Scientist: The target is the probable chemoreceptor glutamine deamidase CheD, from bacteria: MYKRYSGKFKRNMVIIYPGEFYVSTQDIIATVLGSCISVCIKDKKTGLAGMNHFMLPGDVRSEEMFLSASAKYGMFAMEQLINEMIKRKGSKKDFEAKVFGGGHVLNFRKTDSNVPESNIDFVRAFLRMEQIAIVKEDVGGYSGRKILFFPETAKVLLQRLESSVDSKVIQAELSYKTRLFREKEKLQQTGGDLTLF

The starting antibody Fv, with its heavy chain (HC) and light chain (LC) each numbered sequentially, is: VH: EVQLVESGGGLVQPGKSLKLSCEASGFNMIFFFMHWVRQAPGRGLESVAYINPQGSETKYADAVKGRFTVSRDNAKNLLFLQMNILKSEDTAMYYCARDPNFKFYWGQGTMVTVSS VL: DIQMTQSPSSLPASLGDRVTINCQASQDISMYLNWYQQKPGKAPKLLIYYADNLEDGVPSRFSGSGSGRDSSFTISSLESEDIGSYYCQQTYENPFTFGPGTKLEIK

Structure prediction before any mutation:
Amino acid sequence: MYKRYSGKFKRNMVIIYPGEFYVSTQDIIATVLGSCISVCIKDKKTGLAGMNHFMLPGDVRSEEMFLSASAKYGMFAMEQLINEMIKRKGSKKDFEAKVFGGGHVLNFRKTDSNVPESNIDFVRAFLRMEQIAIVKEDVGGYSGRKILFFPETAKVLLQRLESSVDSKVIQAELSYKTRLFREKEKLQQTGGDLTLF
Amino acid sequence: EVQLVESGGGLVQPGKSLKLSCEASGFNMIFFFMHWVRQAPGRGLESVAYINPQGSETKYADAVKGRFTVSRDNAKNLLFLQMNILKSEDTAMYYCARDPNFKFYWGQGTMVTVSS
Amino acid sequence: DIQMTQSPSSLPASLGDRVTINCQASQDISMYLNWYQQKPGKAPKLLIYYADNLEDGVPSRFSGSGSGRDSSFTISSLESEDIGSYYCQQTYENPFTFGPGTKLEIK
Repeated sequence: MYKRYSGKFKRNMVIIYPGEFYVSTQDIIATVLGSCISVCIKDKKTGLAGMNHFMLPGDVRSEEMFLSASAKYGMFAMEQLINEMIKRKGSKKDFEAKVFGGGHVLNFRKTDSNVPESNIDFVRAFLRMEQIAIVKEDVGGYSGRKILFFPETAKVLLQRLESSVDSKVIQAELSYKTRLFREKEKLQQTGGDLTLF
Repeated sequence: EVQLVESGGGLVQPGKSLKLSCEASGFNMIFFFMHWVRQAPGRGLESVAYINPQGSETKYADAVKGRFTVSRDNAKNLLFLQMNILKSEDTAMYYCARDPNFKFYWGQGTMVTVSS
Repeated sequence: DIQMTQSPSSLPASLGDRVTINCQASQDISMYLNWYQQKPGKAPKLLIYYADNLEDGVPSRFSGSGSGRDSSFTISSLESEDIGSYYCQQTYENPFTFGPGTKLEIK
């Protein structure tokens, strides 16, 4: 992750990359999304807010969704964010979520599953089971997204990245996806705990 | 296209059983809480049952506890409601509902009439 | 179970009127409240979720507000297509329960 001061917004800004999360009451949290998902959570009572950036390493549309290695990676990414917010005195009953990303911007049709829809549906299922309402979504489609999450207001500024997608963003997501598939294979062979990248 | 289609309704005598089905298409049901909601003719909406994505947690309205059982077959994208010991007050339109996150998207309904 | 009430039960109104329907819960339900429209012979249709969020594709003349035990639903300027029954629903705890409905009619 990368921290800097934004003169435009007169706030510190934290840029998170795939596989990362950040929690703050004031710092703007920013990321760029292709096929990955960001979940922005605000605690209405404490003012605490957090955002993650992740994807699933495969399809979870089987009848064994909650036992699959792919679902375990998604649960871990979500639990990291939620547990950090709870550690800082947040309470799930006061959490609201906004969900962004899941675009069809990476062409993975051959050996690997295309999972943008799985990312979206997984997040909906997880938040529903955790009793956390999704109050806004901007998901799917064929464009990338740059988002800025403002903890103080819970507002998200979104810019669509139409035909021009930063090659750096694409490369970062592809690198992340490669690490996730490698860790998924390792977990399936050993049956061990989830390991983040 | 996302659809929910209920079936299995009809006329049935008090004390008999009926099994309703709901077929989901255009989405994968494994991600969703699913609900049954009924509406007696000329009356309001009443929740009947719900079931979590895995099928491991269910809840029932008091009026149907012990008589109705909700179940799902995620591989076939099907939701079921087994209705035993039917009573005249069970007469209603029965709706299947998808719950992606605390909001309902509804099927068209299937009518159940319990009458001698 | 959480009991839901609605007022009024029947609401005659003229085209262009501002219409308000109230909903009360037997306990604090936070923002976990939805509004549905049901036209005769049709399934319910979601209009408002989480107290004040407009569902995609729903006209902006519809709005919701409130939290805790008291919520309201408003049509800013009634149109002929808005005739039907309106139901609130709490989603705070299962079973999710509905208000008894409000029948909206043109005078």

Colleague: Every structure and every gain, loss or tie here is a computational estimate, not a measurement.

Scientist: HC Asn101 hydrogen-bonds to the backbone of target Ile132 and Ile134 and rests against Ala133 and Ile134. Would HC N101I disrupt binding?

Colleague: Yes, predicted binding falls far below that of the starting design, our reference until something beats it. No reliable pose emerges. Isoleucine's side chain cannot form those hydrogen bonds, which probably explains the loss.

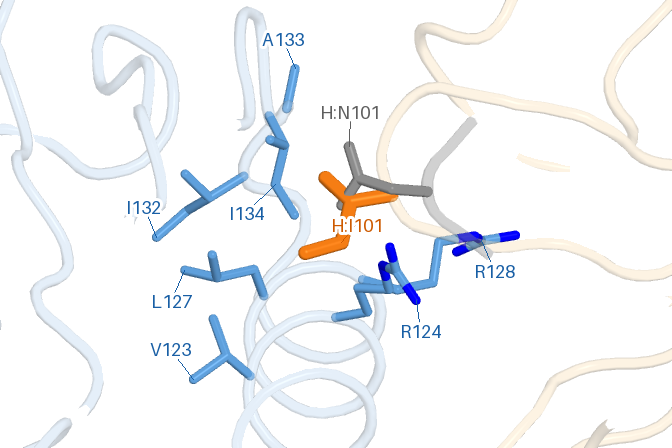
HC N101I overlaid on the reference pose near target Ile132 and Ile134, with the old side chain gray, the new one orange and the target blue. Dashes in these pictures mark polar contacts in a single prediction; only those that persist from model to model count as bonds in the text.

Scientist: HC Phe102 touches target Arg128, Gln131 and Ala133, LC Phe96 grazes Arg128, and HC Pro53 has no stable contact. Would you keep HC P53L/F102M with LC F96D, or drop it?

Colleague: Either way; predicted binding hardly shifts, so the reference stays. HC Leu53 reaches target Phe66 and Met129, while HC Met102 keeps the old partners and adds Ile132. LC Asp96 has no lasting contact, and some packing elsewhere on target Arg61, Phe122 and Ala133 disappears. Gains and losses may cancel.

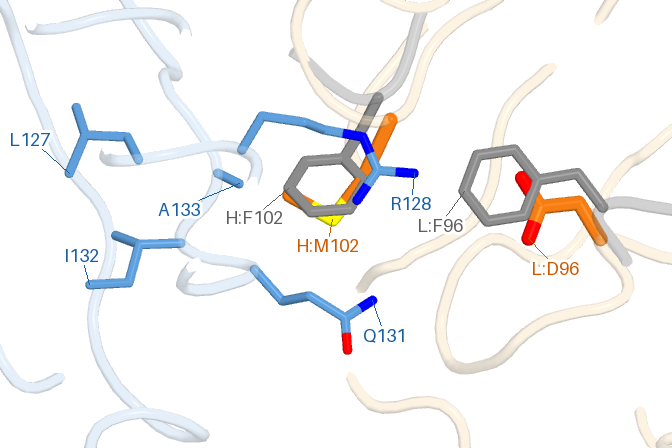
HC F102M and LC F96D near target Arg128, Gln131, Ile132 and Ala133.

Scientist: HC Phe31 nestles among target Val60, Arg61, Met65, Asp121, Phe122 and Ala125. How does HC F31S fare against the reference?

Colleague: It is predicted to fare far worse, with no dependable placement. Serine is small and polar, so it likely leaves this largely hydrophobic patch unfilled.

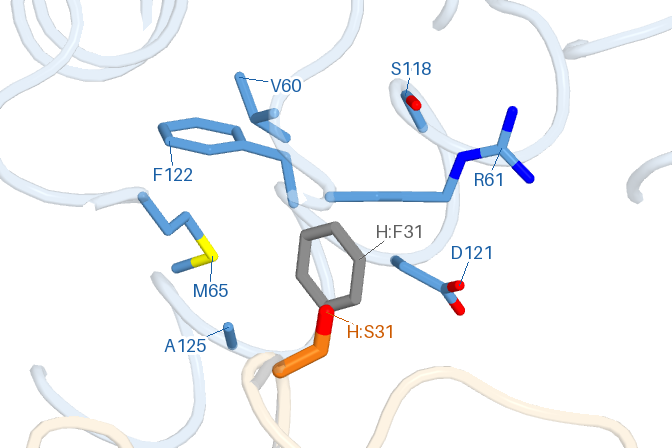
HC F31S overlaid on the reference pose among target Val60, Met65, Phe122 and Ala125.

Scientist: HC Pro100 brushes target Arg124 and Arg128. LC Tyr32 hydrogen-bonds to the backbone of target Gln131 and touches Ala133. Does HC P100R with LC Y32E do anything to binding?

Colleague: Yes, it greatly weakens modelled binding and leaves the pose uncertain. The new arginine may be repelled by the target's arginines, and glutamate gives up an aromatic ring. Either could be responsible.

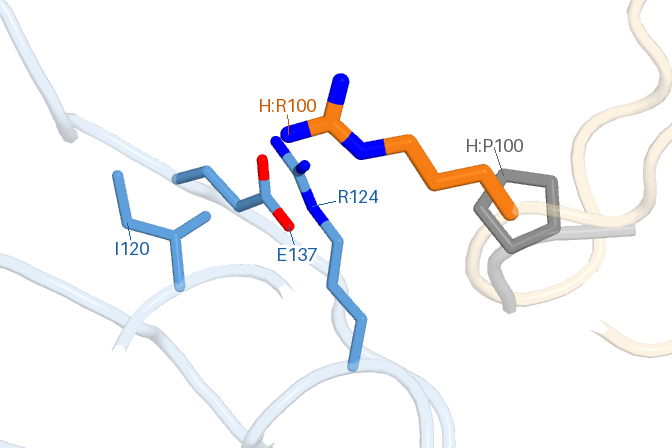
HC P100R overlaid on the reference pose near target Ile120, Arg124 and Glu137.

Scientist: HC Phe102 lies against target Arg128, Gln131 and Ala133, while LC Asn94 and LC Phe96 make little or no contact. Will the target be bound less tightly after HC F102T with LC N94A/F96Y?

Colleague: Yes, far less tightly in the prediction, and no clear pose forms. Methionine is tolerated at HC 102 in another combination, so threonine may be too short, though the LC replacements could also matter.

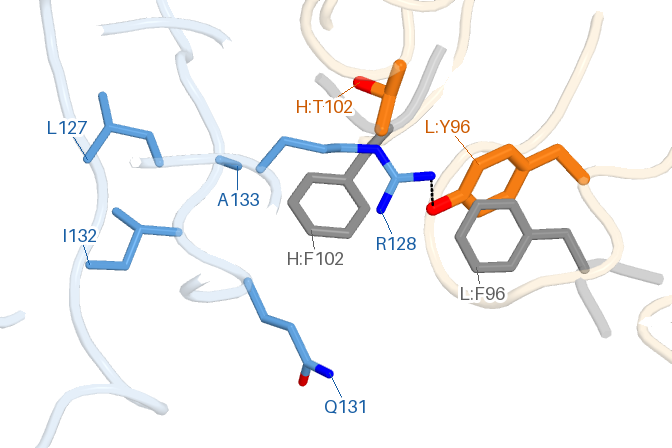
HC F102T and LC F96Y near target Arg128, Gln131 and Ala133.

Scientist: Back to HC Phe31, in the patch around target Val60, Met65 and Phe122. Would HC F31Y disrupt binding?

Colleague: Yes, predicted binding is badly disrupted. Tyrosine hydrogen-bonds to the backbone of target Ser62 but keeps only Met65 as a packing partner, and HC Asn28 loses its hold on target Arg61. The added hydroxyl seems to keep the ring from seating as before.

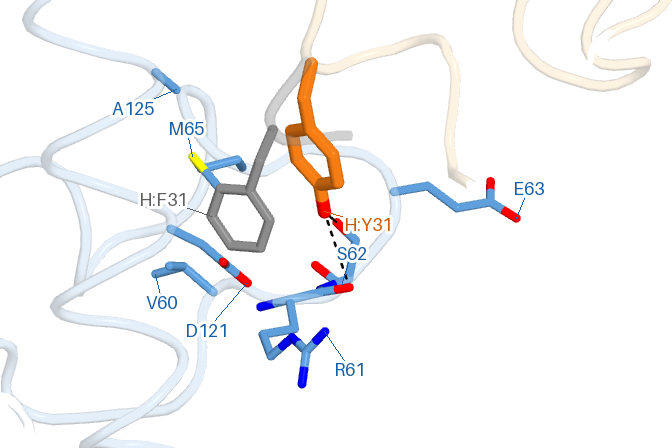
HC F31Y near target Arg61, Ser62 and Met65.

Scientist: LC Tyr32 meets target Gln131 and Ala133, and LC Asn94 has no regular partner. Would you keep LC Y32R/N94L or drop it?

Colleague: Drop it; computed binding suffers greatly. LC Arg32 retains the hydrogen bond to the target's Gln131 backbone but loses Ala133, LC Leu94 only skims target Arg128, and LC Tyr50 loses its bond to target Lys44. Ring packing at LC 32 may matter more than the hydrogen bond.

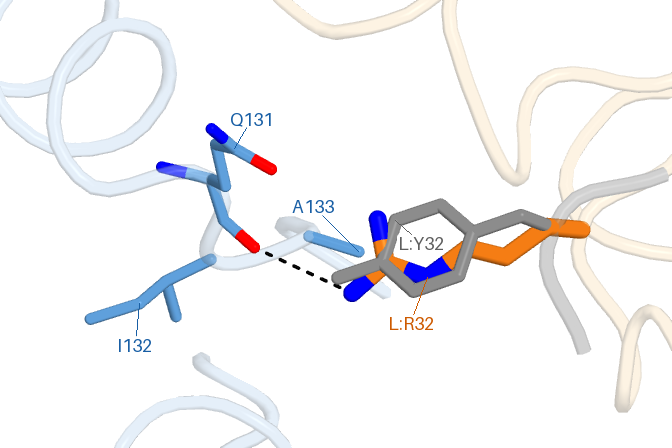
LC Y32R beside target Gln131, Ile132 and Ala133.

Scientist: LC Tyr50 hydrogen-bonds to target Lys44 and Glu96 and lies against Glu96, Ala133 and Val135. LC Tyr49 touches target Val135, and LC Tyr32 meets Gln131 and Ala133. Briefly, how does LC Y32F/Y49H/Y50W fare?

Colleague: Far worse than the reference, by prediction, with no trustworthy pose. All three hydroxyls go, and tryptophan adds bulk at LC 50. Lost hydrogen bonds or crowding are plausible causes, but the replacements cannot be separated.

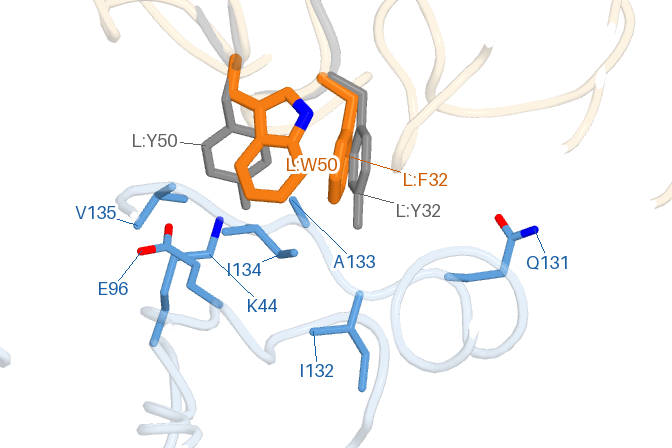
LC Y32F/Y50W overlaid on the reference pose near target Lys44, Glu96 and Gln131.

Scientist: HC Asp99 forms a salt bridge with target Arg128. LC Tyr49 and LC Tyr50 cover target Val135, the latter also bonding to Lys44 and Glu96. Does HC D99N with LC Y49F/Y50S affect binding at all?

Colleague: Yes, it sharply weakens predicted binding, and the pose is unresolved. Asparagine removes the charge facing target Arg128, and serine is probably too short to stand in for LC Tyr50. Both may contribute.

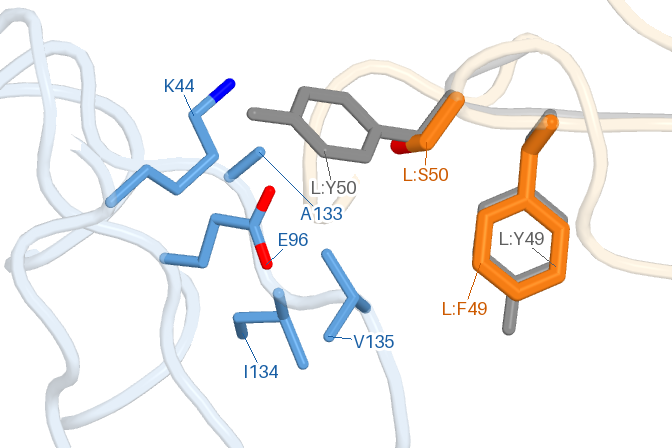
LC Y49F/Y50S overlaid on the reference pose near target Lys44, Glu96 and Val135.

Scientist: HC Pro53 has no stable contact, while HC Asn101 holds the backbone of target Ile132 and Ile134. Will the target be bound less tightly after HC P53Q/N101P?

Colleague: Yes, much weaker binding is expected, with no convincing pose. Like isoleucine, proline lacks asparagine's amide, and it may also bend the loop. That fits a need for those hydrogen bonds, although HC Gln53 could share the blame.

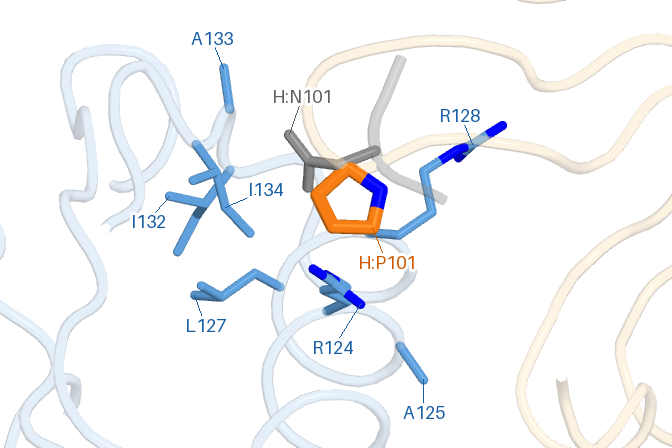
HC N101P overlaid on the reference pose beside target Ile132, Ala133 and Ile134.

Scientist: HC Phe32 touches target Asp121, LC Tyr49 touches Val135, and LC Phe96 grazes Arg128. Would HC F32W with LC Y49K/F96L disrupt binding?

Colleague: Yes, severely in the prediction, and the candidate cannot be placed reliably. Tryptophan might be too bulky here, or lysine a poor partner for the target's hydrophobic Val135.

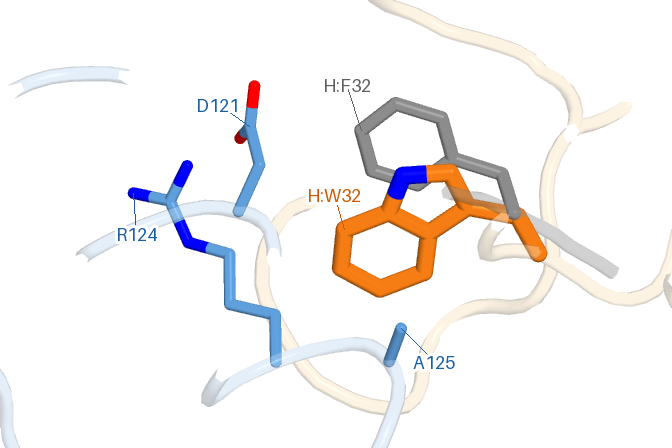
HC F32W overlaid on the reference pose near target Asp121, Arg124 and Ala125.

Scientist: LC Ser30 just reaches target Lys44, and LC Tyr32 bonds to the Gln131 backbone and touches Ala133. Would you keep LC S30D/Y32W or drop it?

Colleague: Keep it; predicted binding improves, and this becomes the reference. LC Asp30 forms a salt bridge with target Lys44, and LC Trp32 lies against Gln131 and Ala133 without the old hydrogen bond. HC Phe32 gains target Arg124, while HC Asn28 and HC Phe31 loosen from Arg61. The charge pair, the broader ring or both may help.

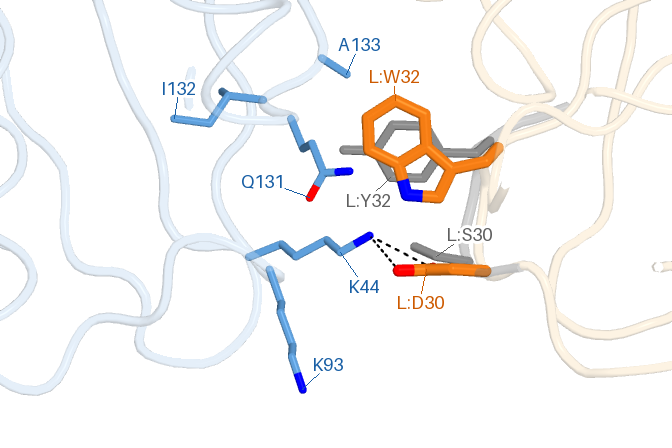
LC S30D/Y32W near target Lys44, Gln131 and Ala133.

Scientist: HC Gln54 rests on target Phe66. How does HC Q54L fare against the new reference?

Colleague: About equally in the prediction, so it is not carried forward. Leucine touches the same ring, apparently adding little, and HC Phe32 loses its contact with target Arg124.

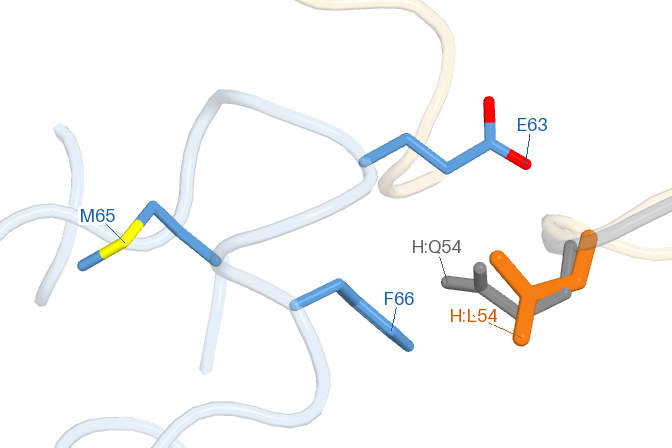
HC Q54L near target Glu63, Met65 and Phe66.

Scientist: HC Phe32 sits against target Asp121 and Arg124 in the reference. Does HC F32Y do anything to binding?

Colleague: Yes, it strengthens modelled binding and becomes the reference. Tyrosine keeps the packing and hydrogen-bonds to both residues, though HC Ile30 loses contact with target Ser62. The hydroxyl probably pays off because it finds charged partners here, unlike in the greasier surroundings of HC 31.

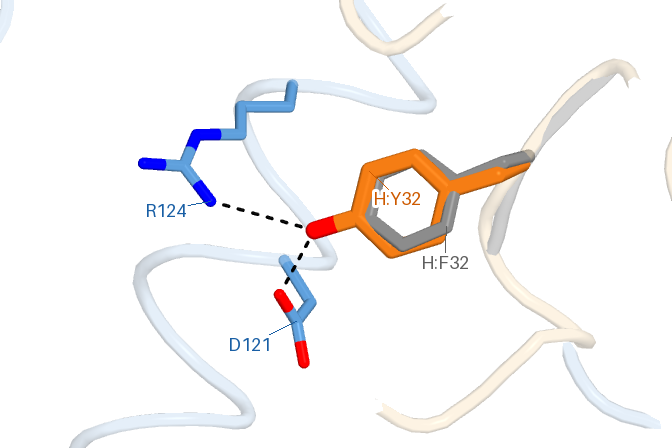
HC F32Y beside target Asp121 and Arg124.

Scientist: HC Gln54 now only brushes target Met65 and Phe66. Will the target be bound less tightly after HC Q54L in this background?

Colleague: No, about equally tightly by prediction, and the reference stands. Leucine again settles against target Phe66, suggesting that a more hydrophobic partner there is worth little.

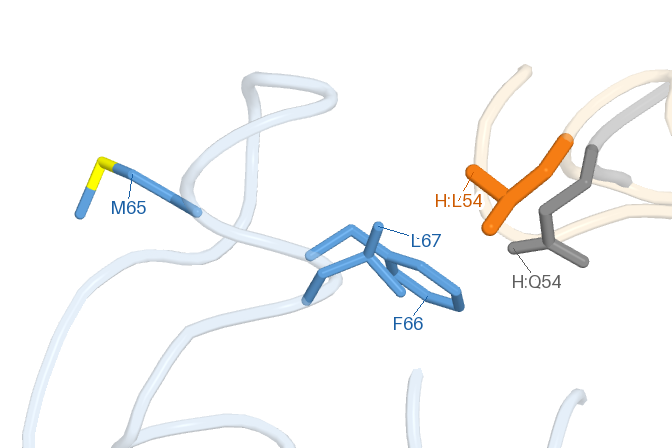
HC Q54L near target Met65, Phe66 and Leu67.

Scientist: LC Asp30 makes the salt bridge with target Lys44. Would LC D30E disrupt binding?

Colleague: No, predicted binding looks undisturbed, and aspartate stays. Yet the longer glutamate makes no lasting contact. The bridge may therefore contribute little, which hints, without proving it, that LC Trp32 drives the earlier gain.

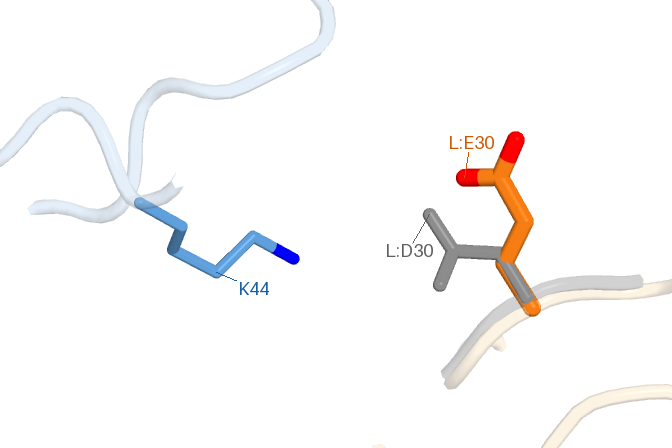
LC D30E near target Lys44.

Scientist: HC Asn28 now grazes target Arg61, HC Met29 has no stable contact, and HC Pro100 brushes target Arg124 and Arg128. Would you keep HC N28R/M29F/P100I or drop it?

Colleague: Keep it; computed binding improves, making this the reference. HC Arg28 hydrogen-bonds to target Ser118 and the Val60 backbone and leans on Asp121. HC Ile100 presses against target Arg124, while HC Phe29 finds no regular partner. The new contacts are the likely cause, but no single replacement can take the credit.

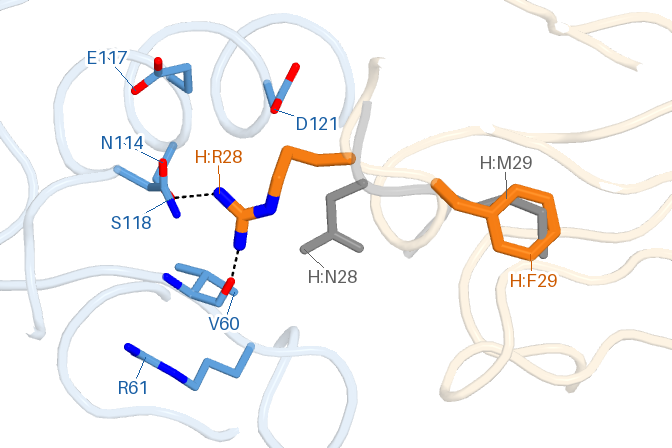
HC N28R/M29F near target Val60, Arg61, Ser118 and Asp121.

Scientist: Which candidate is best overall?

Colleague: The one carrying HC N28R/M29F/F32Y/P100I and LC S30D/Y32W. It is predicted to bind far better than the start, with a confidently modelled interface: VH: EVQLVESGGGLVQPGKSLKLSCEASGFRFIFYFMHWVRQAPGRGLESVAYINPQGSETKYADAVKGRFTVSRDNAKNLLFLQMNILKSEDTAMYYCARDINFKFYWGQGTMVTVSS VL: DIQMTQSPSSLPASLGDRVTINCQASQDIDMWLNWYQQKPGKAPKLLIYYADNLEDGVPSRFSGSGSGRDSSFTISSLESEDIGSYYCQQTYENPFTFGPGTKLEIK

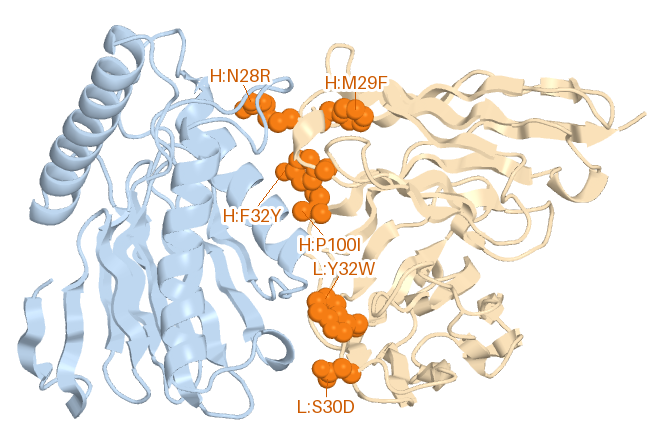
The whole final complex, with the target pale blue, the binder pale orange and the side chains that differ from the start as orange spheres.

Scientist: What does this target want from a binder?

Colleague: The predictions favor phenylalanine at HC 31 for the patch around target Met65 and Phe122, asparagine at HC 101 for the backbone of Ile132 and Ile134, and tyrosine at HC 32 for Asp121 and Arg124. Single replacements support each.

Less directly, they favor an acid at HC 99 facing target Arg128, a sizeable hydrophobic side chain at HC 102, a broad ring at LC 32, and tyrosines at LC 49 and LC 50 over target Val135. HC Arg28 and HC Ile100 add contacts within a favorable combination. There is latitude for leucine at HC 54 and either acid at LC 30.

They argue against serine or tyrosine at HC 31 and against losing the amide at HC 101. Charged residues at LC 32 and arginine at HC 100 also look risky, though that evidence comes only from combined replacements.